# Side-chain substitutions in a minibinder against a Burkholderia dehydratase

The target is a dehydratase from Burkholderia, or possibly one domain of it: MVTFDIESVRRFAALAGDMNPLHHDEALAGSTRFGGLIVSGTHYSALMMGMVATFLSERRPALGLEFEFQFRKAVAAGDTATMERRIVAIEPNPKLKGDVVRLEGTLRNAAGDVCVLAKSTSLSLPGHAIAAA

The starting design is a 73-residue minibinder: SRRANLPINIEGDTNEQIAQKLKNMFERVLKENPDIDREKAEKKFDAVLEEAEKSGKKDDFLDVYFVIADLLN

This is the structural model for those sequences.
């Protein structure tokens, strides 16, 4: 669960080089159908990518290969979102000497709307075997 | 390569279906690779599978896949 406070929305968009006024100018954004600032696509995409990277790298060395995002609904600044991931498939890749892991992801706003759909492809490399805890 | 027999698609599967696919994969690996220490492999597989099932999280079955994949390294 993540909350997109206005300060974070503005700073992340600027850091990512996204100067769309919808992420920065409260007065302009307030005059639009959104009624206020909205979170940049780069912002929640980076968080969704980070969630996958953290999950895989906790287990074995991992590299992101590909991400695809569909932006279905704007996320209001100040809103709280839930990000979910699920593995779809795992396939050995002899050339890359690892396992290609495909995942799907969703981001839902507090109202439960699906705002972002994601697909990802990551490479999991041989590493430590996971022992029973 | 021996690992070419490890692809698994779990899209839309329940945790029970994923567990069964991984059990089937594990038994196939043991049958096709008699040099594997079966007793040691089964003990580790059963332990990691039990943890994944207890968690109830679909993605924790990745740990079970890795137990199987590591048998072929």
């Amino acid at each position: 669960m993540v909350t997109f406070d206005i300060e974070s929305v503005r700073r992340f968009a600027a850091l990512a080089g996204d100067m769309n006024p919808l992420h920065h100018d409260e007065a302009l954004a307030g005059s639009t159908r959104f009624g206020g600032l909205i979170v940049s696509g780069t912002h929640y995409s980076a968080l969704m990518m980070g969630m996958v990277a953290t999950f895989l790298s906790e287990r074995r060395p991992a590299l992101g290969l590909e991400f695809e995002f569909q932006f279905r609904k704007a996320v209001a600044a100040g809103d709280t979102a839930t990000m979910e991931r699920r593995i779809v498939a795992i396939e050995p890749n002899p050339k890359l000497k690892g396992d290609v892991v495909r995942l799907e992801g969703t981001l839902r706003n507090a109202a439960g709307d699906v705002c972002v759909l994601a697909k990802s492809t990551s490479l999991s490399l041989p590493g430590h075997a996971i022992a029973a805890a | 390569s021996r690992r070419a027999n490890l692809p698994i698609n779990i899209e839309g599967d329940t945790n029970e279906q994923i567990a069964q696919k991984l059990k089937n994969m594990f038994e196939r690996v043991l049958k096709e690779n008699p040099d594997i220490d079966r007793e040691k492999a089964e003990k580790k597989f059963d332990a990691v599978l039990e943890e994944a099932e207890k968690s109830g999280k679909k993605d924790d079955f990745l740990d079970v896949y890795f137990v199987i994949a590591d048998l072929l390294n």

The target site comprises a strand running from R85 through P92, nearby strand residues D99 and S124, a helix bearing F55 and R59, and the adjoining loop residue R60. The binder's N-terminal loop pairs with the backbone of target V88 and I90, while its third helix lies across the strand and helix.

All structures and binding outcomes described here come from computation, and none has been measured. Each trial modifies the working design, meaning the best design so far, and is judged against it.

1. What is modeled first is K44E, and it appears to leave binding unaffected. Position 44, in the binder's second helix, makes no persistent target contact with either charge. The substitution is not kept.

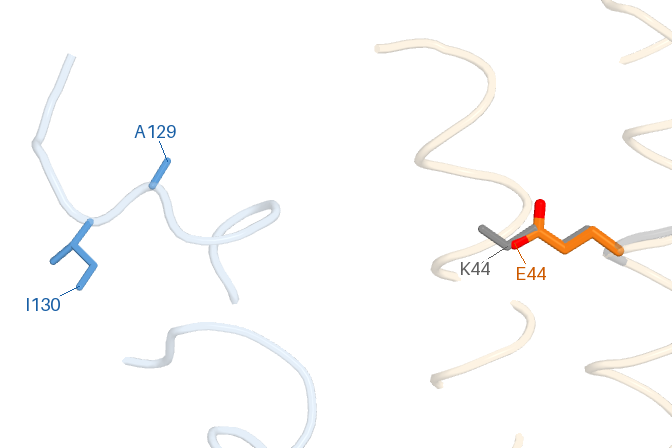
K44E near target A129 and I130, with the old side chain gray, the new one orange and target residues blue. The close-ups each come from a single predicted structure, whose polar contacts are dashed; a bond that most other predictions lack is treated as absent in the text.

2. It is the N24D variant that is assessed here, and its predicted binding is on par with that of the working design. Neither the amide nor the acid engages the target from this first-helix position, and N24 stays.

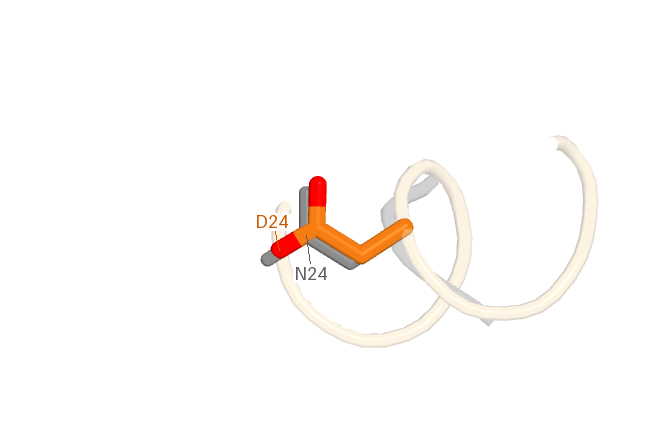
N24D, with no target residue near enough to be drawn.

3. The computed verdict on L6D with D59N is essentially unchanged binding. In the binder's loop, L6 rests against target P92, which aspartate only grazes. In the third helix, D59 forms a salt bridge with target R85 and hydrogen-bonds to the I87 backbone; asparagine keeps that bond and exchanges the bridge for a bond to the R85 backbone. The effects may be small or may cancel, and the pair is set aside.

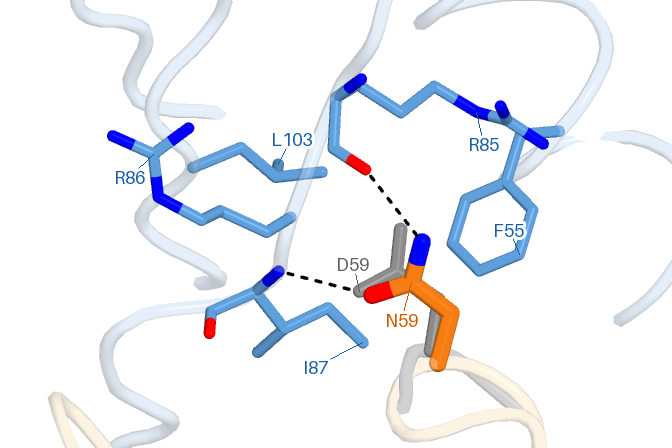
D59N among target F55, R85, R86, I87 and L103.

4. Modeled next is L6A with Y65H, which appears to impair binding severely. Binder Y65, in the third helix, lies against target I90 and hydrogen-bonds to D99. Shorter side chains could weaken both these contacts and that of binder L6 with target P92, but the variant cannot be placed reliably, so the cause is unresolved. Neither substitution is kept.

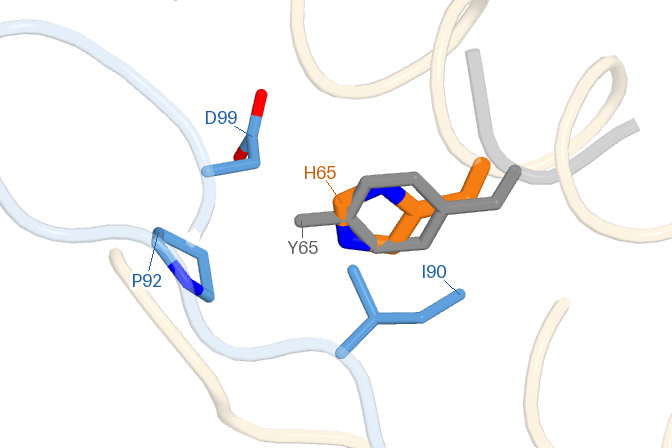
Y65H beside target I90, P92 and D99.

5. For the variant carrying L6V and D63E, predicted binding is weaker than that of the working design. Both substitutions preserve chemical class while altering reach, at the contact with target P92 and the salt bridge to target R59 respectively. Geometry may therefore matter, although no dependable bound structure shows where. The pair is dropped.

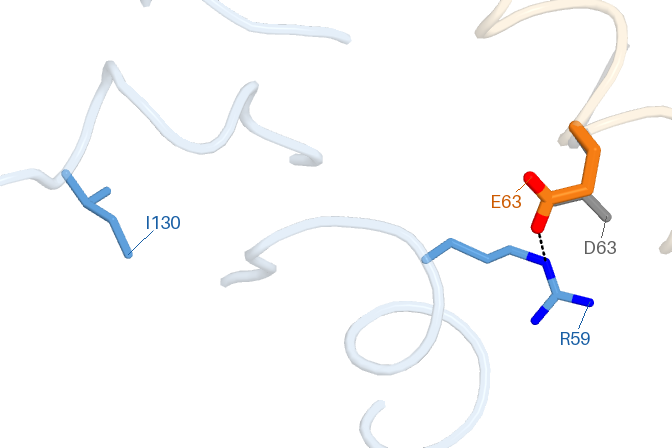
D63E with target R59 and I130.

6. The verdict on E11A is improved predicted binding. This binder loop residue touches target V88 and pairs with its backbone, and alanine does both as glutamate did. What disappears is a negative charge close to target E104, so relief of repulsion is the likely explanation. E11A enters the working design.

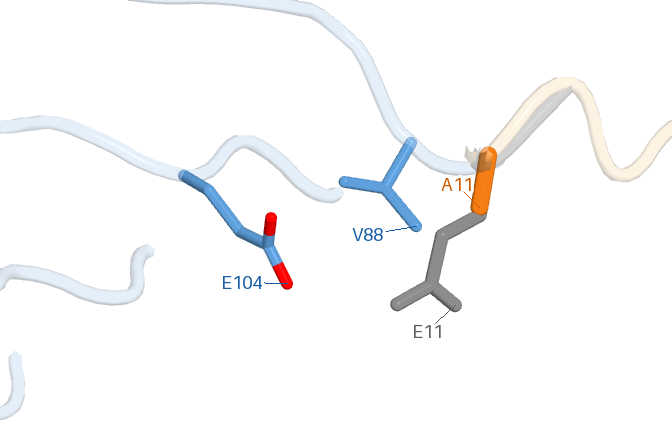
E11A beside target V88 and E104.

7. What is modeled in this case is F66S, and it appears to impair binding. From the third helix, phenylalanine covers target R60 and S124, whereas serine reaches only R60. Binder R3 and L6 also leave target P92, and binder Y65 loses its hydrogen bond to target D99, although R3 gains a salt bridge there. The ring plausibly helps seat the binder, and it is retained.

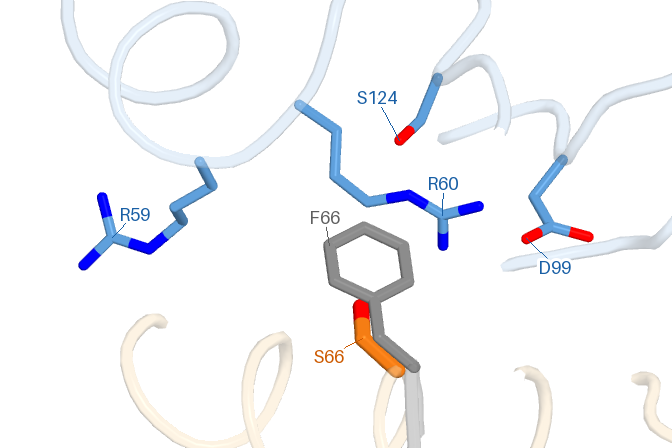
F66S among target R59, R60, D99 and S124.

8. It is R3M that is assessed here, and its computed binding is weaker than that of the working design. Methionine preserves this loop position's contact with target P92 and adds G98, so packing does not explain the decline. Losing a positive charge near target D99 may contribute. R3 stays.

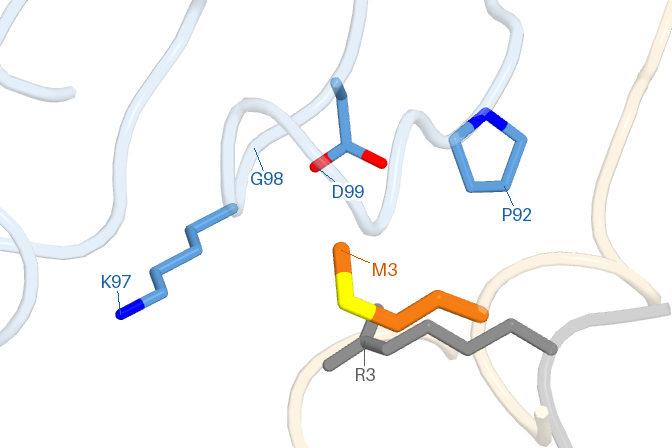
R3M near target P92, K97, G98 and D99.

9. The modeled verdict on D59A with Y65F is greatly reduced binding. Alanine removes the carboxylate that engages target R85 and the I87 backbone, and phenylalanine removes the hydroxyl that bonds to target D99. Either loss could be responsible, and no trustworthy complex emerges. Both substitutions are discarded.

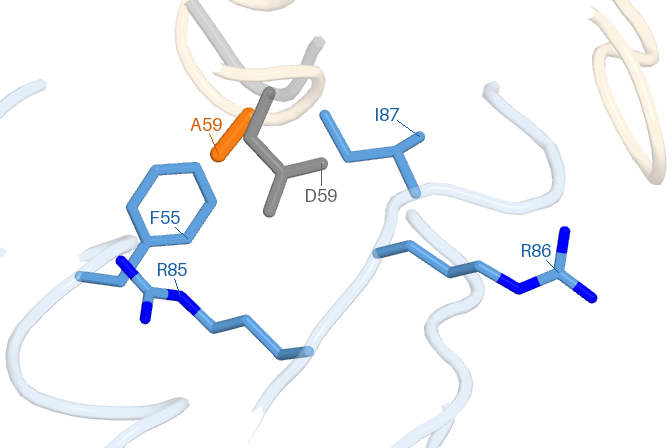
D59A with target F55, R85, R86 and I87.

10. Modeled together, L62Q and N73I appear to impair binding sharply. Binder L62, in the third helix, sits among hydrophobic target residues F55, I87 and I90; glutamine trades I90 for R59. Isoleucine at the binder's C-terminus settles against target P126, while binder Y65 leaves target D99 and binder F66 picks up I90 and D99. A polar amide in a nonpolar patch is the likelier cause, though it is not tested alone. Neither is kept.

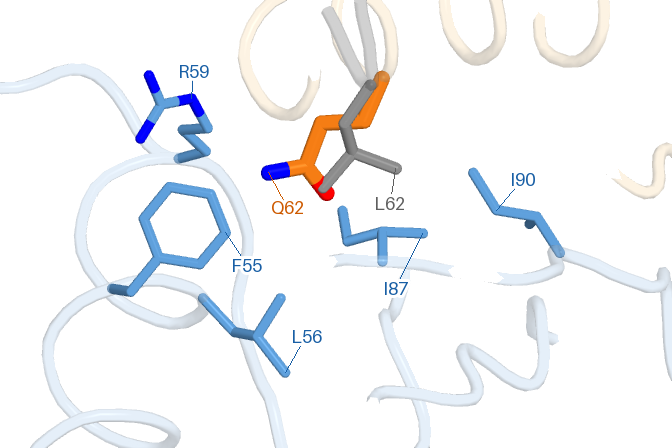
L62Q among target F55, L56, R59, I87 and I90.

11. The N73L variant has predicted binding on par with that of the working design. Leucine turns a glancing contact with target P126 into a fuller one, but binder R3 leaves target P92 and binder Y65 leaves target D99. Gain and losses may offset each other, and N73 remains.

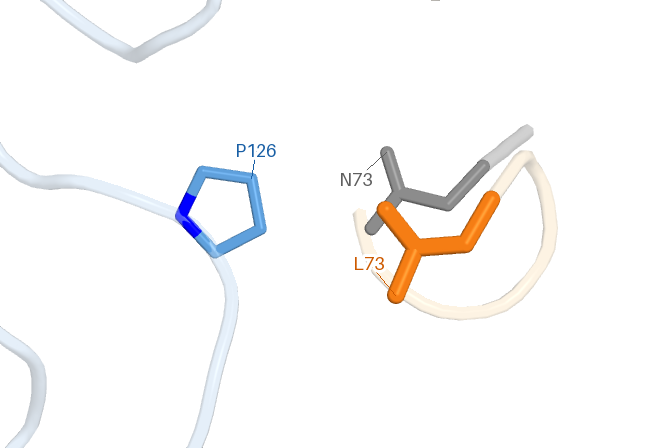
N73L beside target P126.

12. The computed verdict on I8F is much weaker binding. Binder I8 pairs with the backbone of target I90 and fits against that residue. The variant has no reliable placement, but a bulky ring replacing a strand-favoring, β-branched side chain could disturb this close pairing. I8 is retained.

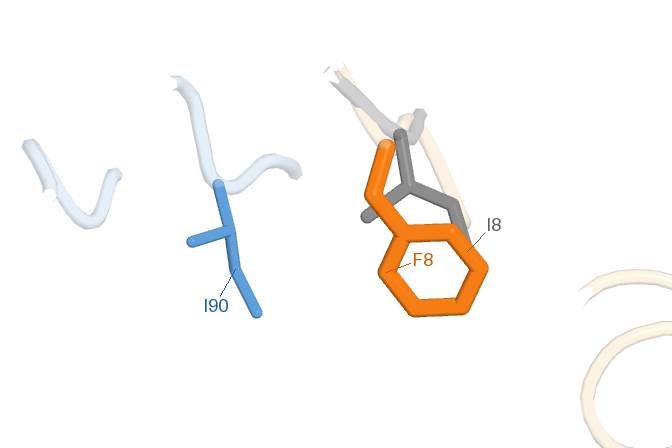
I8F beside target I90.

13. What is modeled here is R3Y with D59E, and it appears to impair binding greatly. Tyrosine removes the charge from a residue lying against target P92, while glutamate lengthens the side chain that fits against target R85 and I87. Without a credible bound arrangement or a test of either alone, their effects cannot be separated. The pair is rejected.

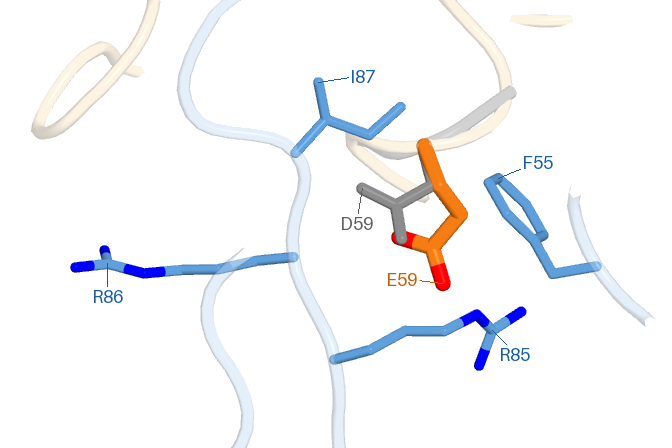
D59E with target F55, R85, R86 and I87.

14. It is D59N alone that is now assessed, and its predicted binding is stronger than that of the working design. Asparagine keeps the contacts with target F55, R86 and I87, gives up the R85 salt bridge, and hydrogen-bonds to the backbone of both R85 and I87. An amide can donate as well as accept hydrogen bonds, which probably suits this exposed backbone. In trial 3, L6D or the different background may have masked the benefit. D59N is carried forward.

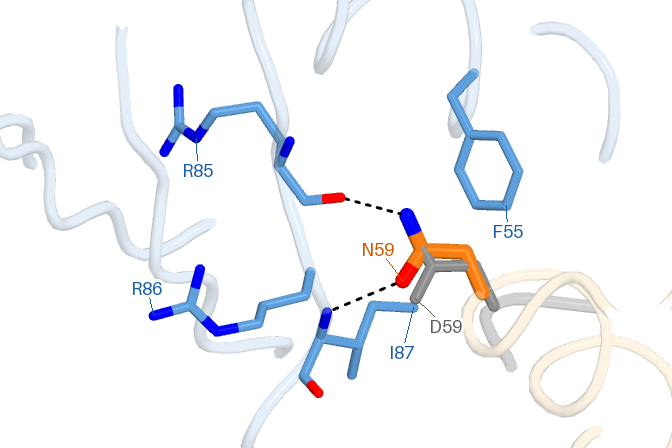
D59N with target F55, R85, R86 and I87.

15. The verdict on L6V with N59L is sharply reduced predicted binding. A leucine side chain cannot reproduce asparagine's bonds to the target backbone, and valine shortens the residue facing target P92. The lost bonds are a plausible cause, but the substitutions are confounded and the binder's position is uncertain. Neither is adopted.

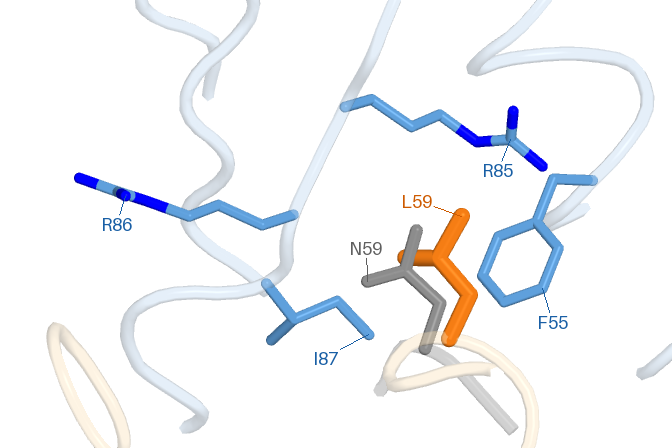
N59L with target F55, R85, R86 and I87.

16. Modeled next is R2F with E39A, which appears to enhance binding. Binder R2 has no lasting target contact, whereas phenylalanine nestles among target P92, P94, K97, G98, D99 and P126. Binder L6, P7 and F66 give up contacts with target P92, E91 and S124 respectively. Position 39, in the second helix, engages the target in neither form, so burial of the ring is the likelier source of the gain. Both substitutions join the working design.

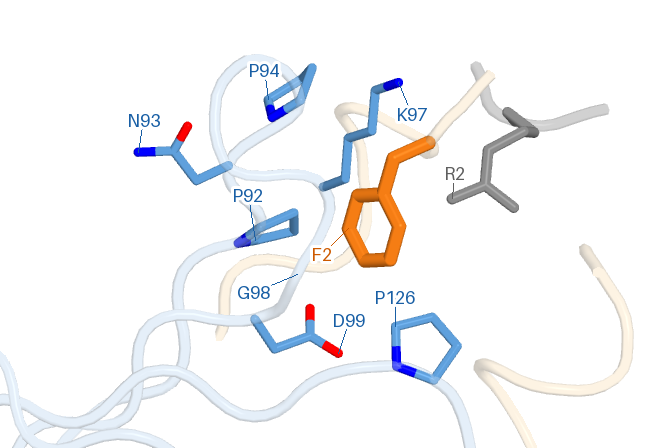
R2F, with the old binder overlaid on the new pose, among target P92, N93, P94, K97, G98, D99 and P126.

17. For the reversion N59D, computed binding is weaker than that of the working design. Aspartate restores the salt bridge with target R85 and contact with R86, and binder L62 regains target F55, but the bond to the R85 backbone is lost. This supports the inference that backbone hydrogen bonding outweighs charge pairing here. N59 stays.

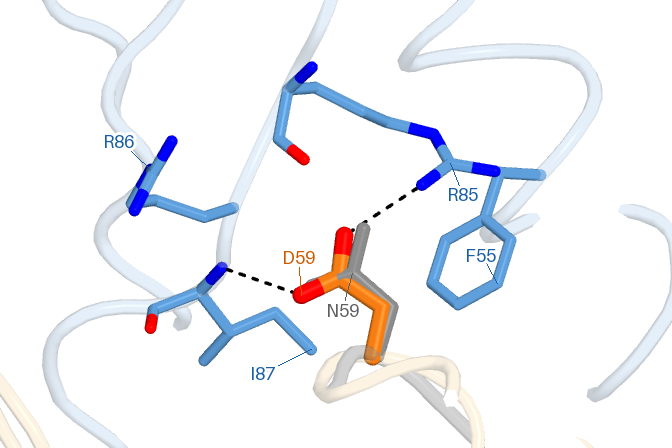
N59D with target F55, R85, R86 and I87.

18. The modeled verdict on D70S with N73D is improved binding. Binder N73 has no stable contact in the working design, whereas aspartate forms a salt bridge with target R60 and touches P126. Binder F66 gains target R59, and binder F2 loses target D99. Position 70, in the third helix, has no steady partner before or after. The new bridge may explain the gain, although D70S could contribute indirectly. Both are carried forward.

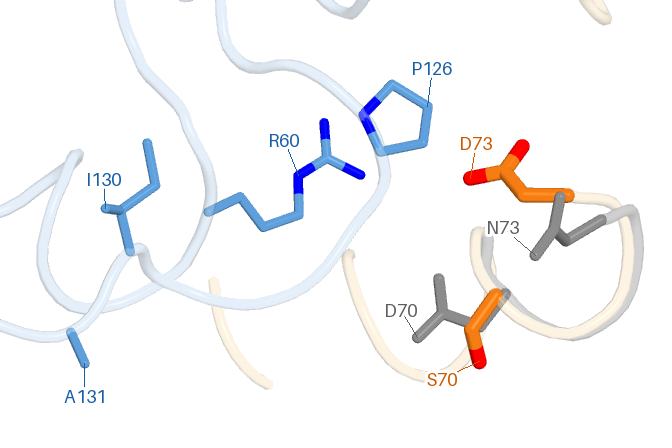
N73D and D70S near target R60, P126, I130 and A131.

19. What is modeled in this case is the double reversion F2R with A11E, and it appears to impair binding severely. Arginine abandons the ring's contacts around target P92 and P94, and glutamate again sits near target E104. Binder Y65 and D73 lose target D99 and P126 respectively, and new contacts from binder P7, N9 and L62 evidently do not compensate. The result agrees with trials 6 and 16 without apportioning the loss, and both reversions are rejected.

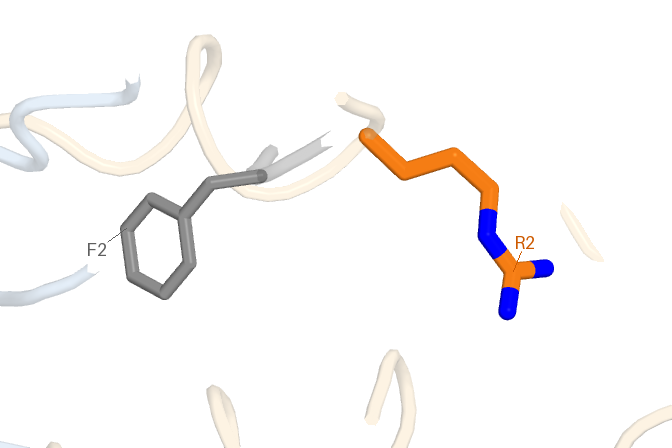
F2R, with the old binder overlaid on the new pose and no target residue near enough to be drawn.

The best design overall comes from trial 18 and carries R2F, E11A, E39A, D59N, D70S and N73D. Its predicted binding is far stronger than that of the starting design, and its interface is modeled with confidence.

Its sequence is: SFRANLPINIAGDTNEQIAQKLKNMFERVLKENPDIDRAKAEKKFDAVLEEAEKSGKKNDFLDVYFVIASLLD

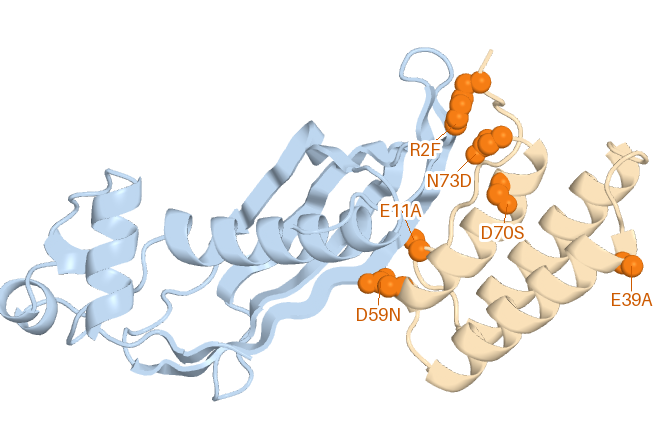
The final complex, with the target pale blue, the binder pale orange and side chains that differ from the start as orange spheres.

Against this target, the predictions favor a binder loop that pairs with the target strand through positions 8, 10 and 11. They prefer isoleucine to phenylalanine at 8, alanine to an acid at 11, and arginine to methionine at 3. An aromatic ring at 2 appears to suit the proline-rich surface around target P92, P94 and P126.

Along the binder's third helix, the predictions favor asparagine at 59 to bond with the target backbone and phenylalanine at 66 to lie against target R59 and R60. Paired substitutions suggest, less directly, keeping hydrophobic leucine at 62 and tyrosine at 65. Acids at binder positions 60, 63 and 73 complement those same target arginines in the best model. The changes to avoid are negative charge near target E104, added bulk at binder position 8, a small polar residue at 66 and, probably, polarity at 62 or a nonpolar or longer side chain at 59.